Editing a nanobody against the phosphocarrier protein HPr

The target is the phosphocarrier protein HPr from Lacrimispora: MKTFDYTVKGQSGIHARPAVKLAMESQKYKSKIMIFLDGKIADASDVMAIMEMNIKFGDIIKVEMTGADEELAYKNLRNFLLNNLPN

The starting nanobody, numbered sequentially along its chain: QVQLQESGGGLVQAGGSLRLSCAASGTTFSAYFMGWYRQAPGKERELVAGIFSDGDAYYADSVKSRFTISRDNAKNTVYLQMNSLKPEDTAVYYCAAIIVDGGVRSYWGQGTQVTVSS

A model of the two together, with the target as the first chain:
């Protein structure tokens, strides 16, 4: 199991377009990828669940990856969040 | 109440084409996002293509260049043109919509079967 924290930098949070991009990236991996915020849990491949988390600017989310390709998912997803989820 | 109705599924030979349609009713077109998911037997549901109300479209890598999503806001309808179909595209295809009207609400169709024979 690999895990990291991410502080949301997009001024609109992870809503709409960022949520779709995150879900499409997450579904590339065989690992189960889960997002945690304030006691809420969402599958990172489920755009509807992500949007219902109401993730806002400045929120700190935990991302947890478990599976055969978890090391690859960790590297790629961490980089994706840092570089491809702007405002 | 918002309802999504899929149509256009069926049996097609590999290399063929199908056009899926999904009509939304019971709303004034507040669908912020509409998308197509698919679920093959024994697999998890995956987002295939999505389109926002402004026409901005997104595709899974597995269908990029073969599938085209479009929408007709006047008819409250989303389309998925599927070309160069492969047996791997065999699945139940579900229409989904996200409507924002004070809160985020998601709606799902009942699904339409697409079967691609070799």
């Amino acid at each position: 199991m690999k895990t990291f924290d991410y502080t949301v930098k997009g001024q609109s949070g992870i809503h709409a377009r960022p949520a779709v991009k995150l879900a499409m990236e997450s579904q590339k991996y065989k690992s189960k990828i889960m997002i945690f915020l304030d006691g809420k849990i969402a599958d990172a491949s489920d755009v509807m669940a992500i949007m219902e988390m109401n993730i806002k600017f400045g929120d700190i989310i935990k991302v947890e990856m478990t599976g055969a390709d978890e090391e690859l998912a960790y590297k790629n997803l961490r980089n994706f969040l840092l570089n491809n989820l702007p405002n | 109440q918002v309802q999504l109705q899929e149509s256009g599924g069926g049996l097609v030979q590999a290399g063929g084409s199908l056009r899926l349609s999904c009509a939304a009713s019971g709303t004034t077109f507040s669908a912020y996002f509409m998308g197509w998911y698919r679920q093959a037997p024994g697999k998890e549901r995956e987002l295939v293509a999505g389109i926002f109300s402004d026409g901005d479209a997104y595709y899974a890598d597995s269908v990029k260049s073969r599938f085209t999503i479009s929408r007709d806001n006047a008819k409250n309808t989303v389309y998925l043109q599927m070309n160069s179909l492969k047996p791997e595209d065999t699945a139940v295809y579900y229409c989904a919509a996200i409507i924002v009207d004070g809160g985020v609400r998601s709606y799902w169709g009942q699904g339409t079967q697409v079967t691609v024979s070799s």

All structures here are computed models, and the binding outcomes are predictions drawn from them rather than measurements.

1. F52Y/Y58R/A96S underperforms the starting design in silico by a wide margin. In the binder's CDR2, F52 originally rests against target A16, R17 and V20, and Y58 against target V20, K21 and M24, while A96 in CDR3 only grazes target M48. The variant has no reliable modeled placement, and the loss cannot be assigned to any one edit.

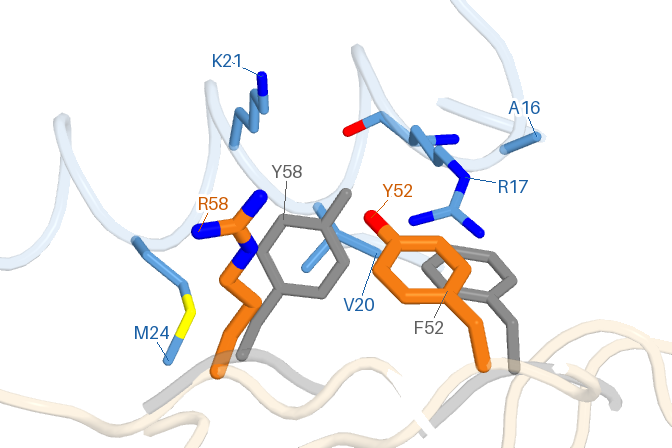
F52Y and Y58R beside target A16, R17, V20, K21 and M24, with old side chains in gray, new ones in orange and target residues in blue. Here and below, any dashes link polar atoms that lie close in one sampled model; the description keeps to bonds found in a majority of the models.

2. With F52H, predicted affinity falls sharply. Histidine offers a smaller, more polar ring, which probably suits the nonpolar surface of target A16 and V20 less well than phenylalanine does. The modeled complex is too uncertain to show where it would sit.

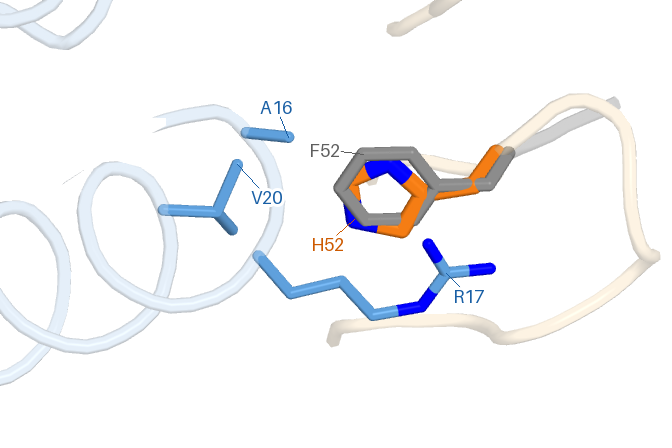
F52H laid onto the earlier design's pose, with target A16, R17 and V20.

3. G50R is expected to be a much weaker binder. G50 in CDR2 has no consistent contact with the target, and the variant finds no dependable binding position. A long, charged side chain may simply not fit there.

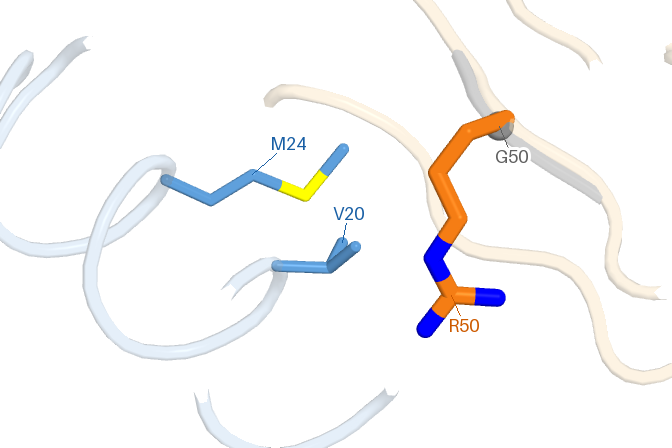
G50R superimposed on the earlier design's pose, near target V20 and M24.

4. The predicted effect of Y59R is negative. This CDR2 tyrosine only brushes target M24, yet with arginine the binding arrangement becomes uncertain. So light a contact does not explain the loss, and the starting sequence remains the working design.

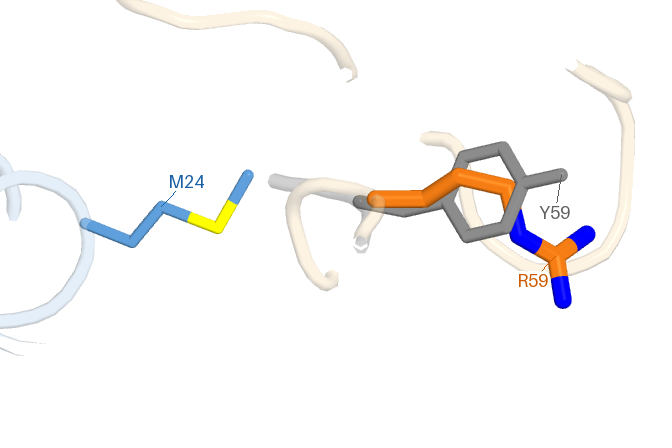
Y59R shown with target M24.

5. Y58N outperforms the working design in silico and replaces it. The tyrosine lay across target V20, K21 and M24, whereas the smaller asparagine hydrogen bonds to that lysine and still touches the methionine. Elsewhere, binder V104 gains contact with target M48, while binder Y32 leaves target A16 and binder W108 leaves target M48. A compact polar group may fit beside the lysine better than a bulky ring.

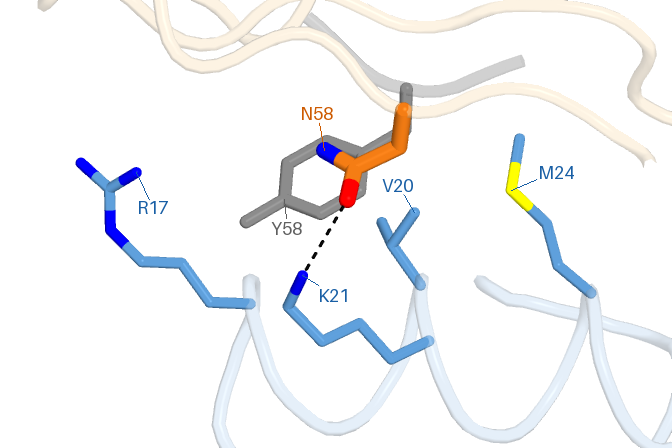
Y58N among target R17, V20, K21 and M24.

6. Predicted affinity rises with G50V, which joins Y58N in the working design. Glycine scarcely reached target M24, but valine sits against target V20, and F33 in the binder's CDR1 adds contacts with target A16, V47 and M51. Together with G50R, this suggests a space that accepts a small hydrophobic group but not a long charged one.

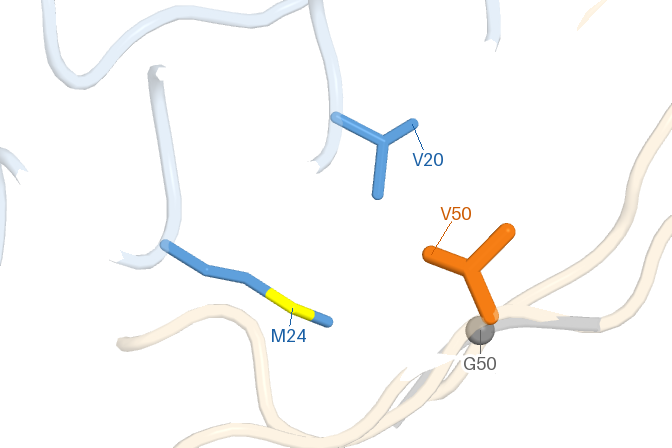
G50V next to target V20 and M24.

7. V104G is expected to be a weaker binder. The CDR3 valine lies against target M48, M51 and E52, and glycine keeps only a faint touch on target M48. Lost packing is the likely cost in this background.

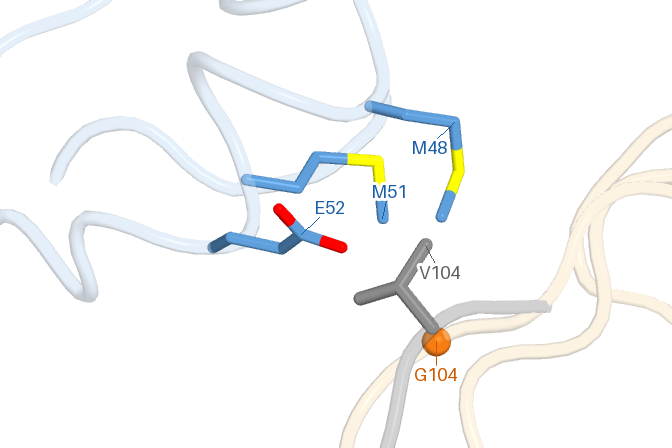
V104G with target M48, M51 and E52.

8. I99L leaves predicted affinity about the same and is not kept. Neither isoleucine nor leucine makes a lasting target contact at this CDR3 position, consistent with a neutral exchange of similar side chains.

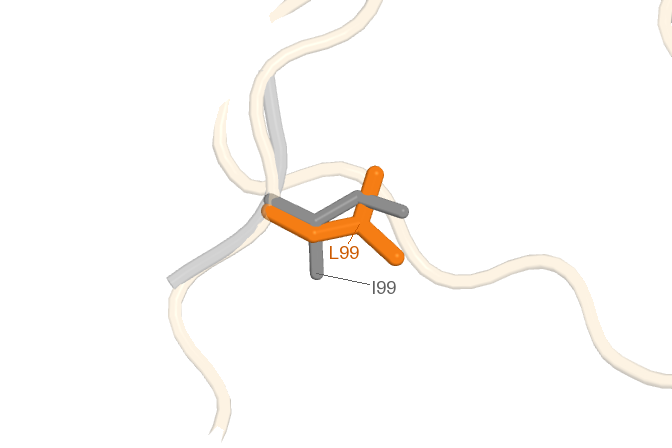
I99L, with no target residue close enough to draw.

9. For F52L/V104L/R105T, the predicted effect is strongly negative. Binder L52 keeps target R17 but loses target A16 and V20, binder L104 holds only target M51, and binder T105 gives up a marginal contact with target M48. The surrounding interface shifts too: binder F33 trades target A16 and V20 for M48, framework Y37 meets target D46 and M48, and framework D61 loses its salt bridge to target K28. This variant alone cannot separate the three edits.

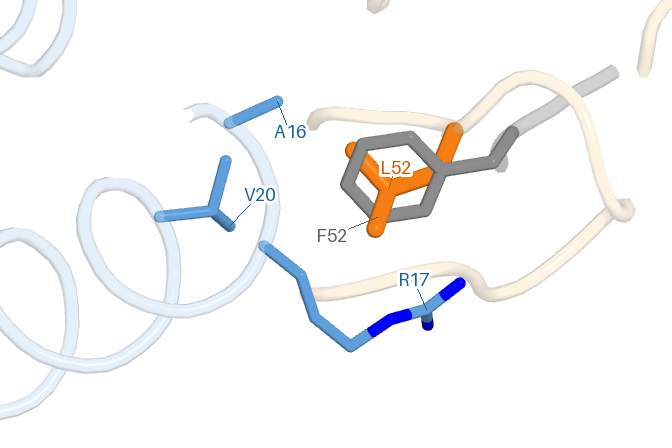
The F52L edit of this variant, with target A16, R17 and V20.

10. T28I performs about as well in silico as the working design, which stays unchanged. This CDR1 position has no stable target contact with either side chain. Binder F33 loses its contact with target M51, at no evident cost.

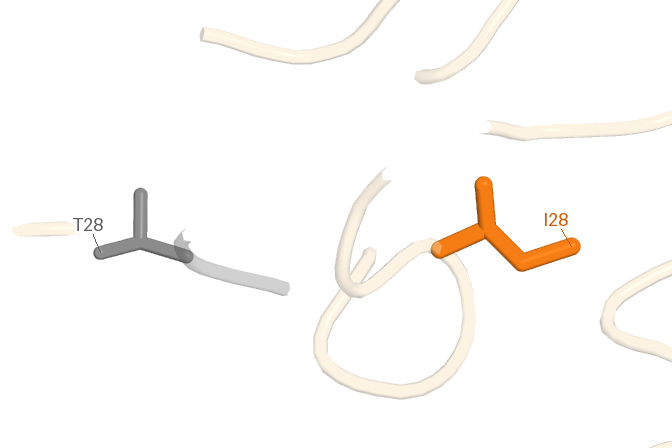
T28I with the old binder laid onto the new pose and no target residue near enough to draw.

11. With F52L alone, predicted affinity falls steeply. Leucine again touches target R17 without covering target A16 and V20. Binder Y37 gains hydrogen bonds to target D46 and the backbone of target M48, but binder F33, D61 and V104 lose their contacts with target A16, K28 and M48, respectively. Hydrophobicity alone seems insufficient at position 52, where the flat ring probably matters. This edit could account for much of the loss in variant 9.

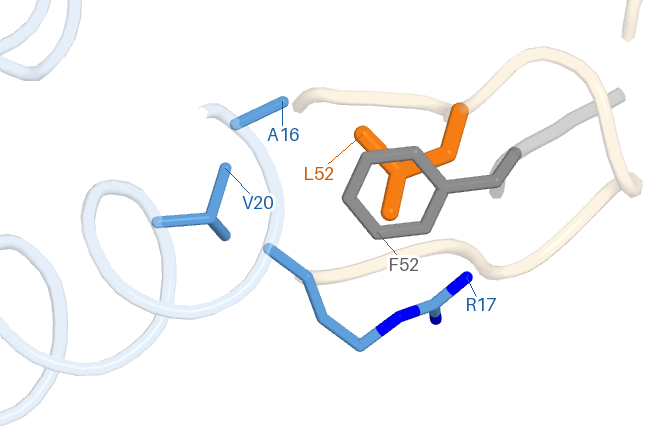
F52L beside target A16, R17 and V20.

12. T28I/I99L/V104G is expected to be a stronger binder, and all three edits enter the working design. Binder I28 still has no regular target contact, L99 just reaches target M51, and G104 skims target M48 and M51. Binder N58 now meets target V20, and W108 takes over from S106 against target M48. Singly, on the same background, two of these edits were neutral and V104G was unfavorable, so the gain depends on combining edits. CDR3 may settle differently, though the contacts do not establish why.

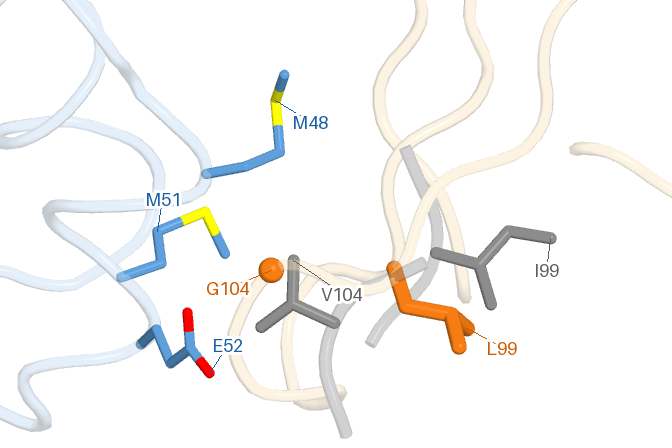
V104G and I99L with target M48, M51 and E52.

13. G104S underperforms the new working design in silico. Serine adds a contact with target E52 and binder S106 returns to target M48, but binder I98 loses target M51. The new polar contact may be a poor trade for hydrophobic packing on that methionine.

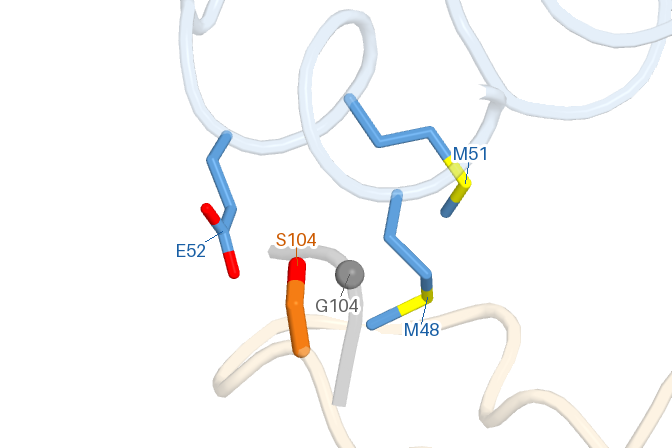
G104S near target M48, M51 and E52.

14. Predicted affinity falls with I98L. The CDR3 isoleucine spans target M48 and M51, while leucine reaches only the former, and binder W108 also comes away from target M48. Since the two side chains are the same size, the position of the branch probably determines the fit.

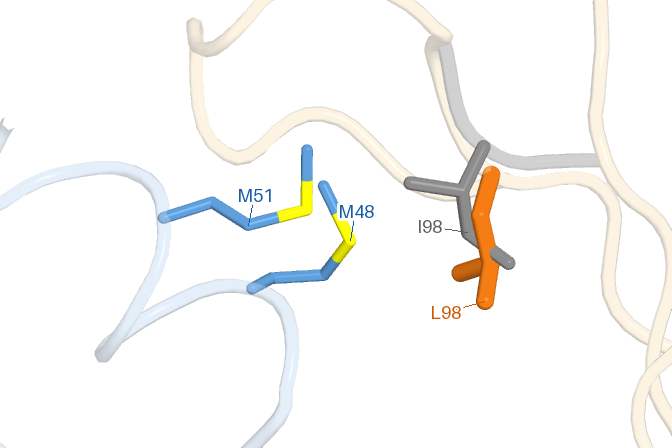
I98L with target M48 and M51.

15. F52D has a large negative predicted effect, and no trustworthy placement emerges for it. Although aspartate could in principle pair with target R17, it cannot replace the ring's nonpolar contact with target A16 and V20, which likely matters more.

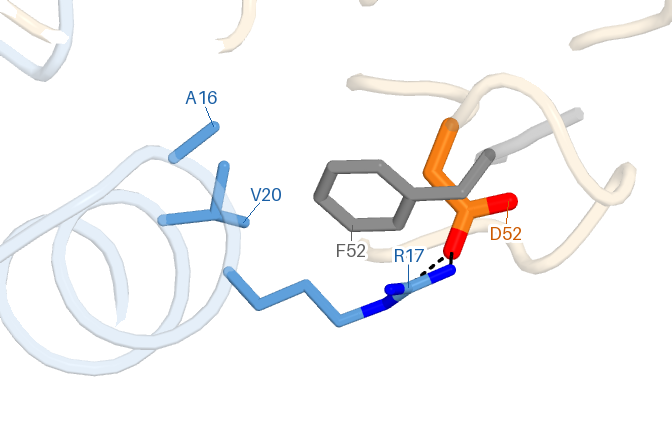
F52D shown with target A16, R17 and V20.

16. D54E is expected to be a weaker binder. Either acid at this CDR2 position forms a salt bridge with target R17, but with glutamate, binder I98 loses target M51 and binder S106 replaces W108 on target M48. The longer side chain may preserve the charge pair while nudging the binder away from its preferred packing.

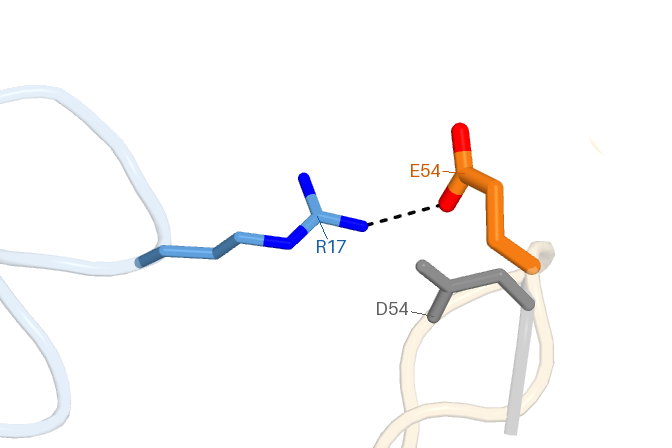
D54E beside target R17.

17. On its own, F52Y underperforms in silico. Tyrosine retains target R17 but not target A16 or V20. Binder N58 also loses target V20, while binder S106 gains target M48. The penalty is milder than for histidine, leucine or aspartate, though the backgrounds are not all the same. Plausibly the six-membered ring helps, while the added hydroxyl disturbs its seating.

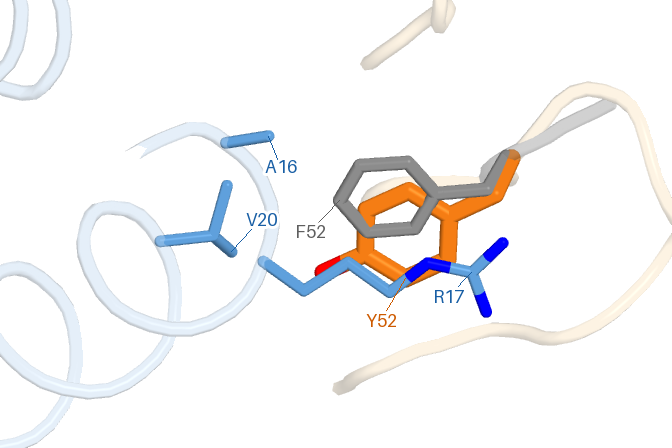
F52Y with target A16, R17 and V20.

The best design overall is variant 12, carrying T28I/G50V/Y58N/I99L/V104G. It is expected to be a much stronger binder than the starting nanobody, and its interface is modeled with confidence.

Its sequence is: QVQLQESGGGLVQAGGSLRLSCAASGTIFSAYFMGWYRQAPGKERELVAVIFSDGDANYADSVKSRFTISRDNAKNTVYLQMNSLKPEDTAVYYCAAILVDGGGRSYWGQGTQVTVSS

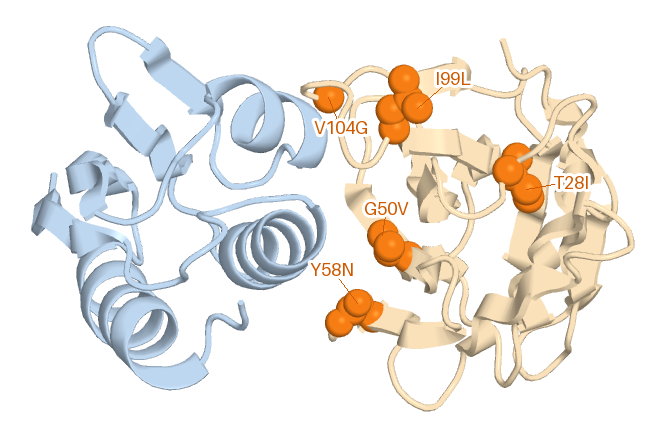
The whole final complex, with the target in pale blue, the binder in pale orange and side chains that differ from the start as orange spheres.

The predictions favor a binder that covers target A16 and V20 with closely fitted nonpolar side chains. Phenylalanine at binder position 52 is the clearest preference, supported by F33 and a small hydrophobic valine at 50. Around this patch, they favor a compact asparagine over tyrosine at 58 and aspartate over glutamate at 54. In the final model, binder D54 and D56 pair with target R17, D61 pairs with target K28, and framework L47 contacts target M24 and Q27, although positions 33, 47, 56 and 61 were never varied.

On target M48 and M51, the favored arrangement uses binder I98, with W108 alongside. Glycine at 104 is favored only in the company of I28 and L99. The things to avoid are replacing F52, placing arginine at 50 or 59, and small edits such as I98L, D54E or G104S that cost binder position 98 its contact with target M51.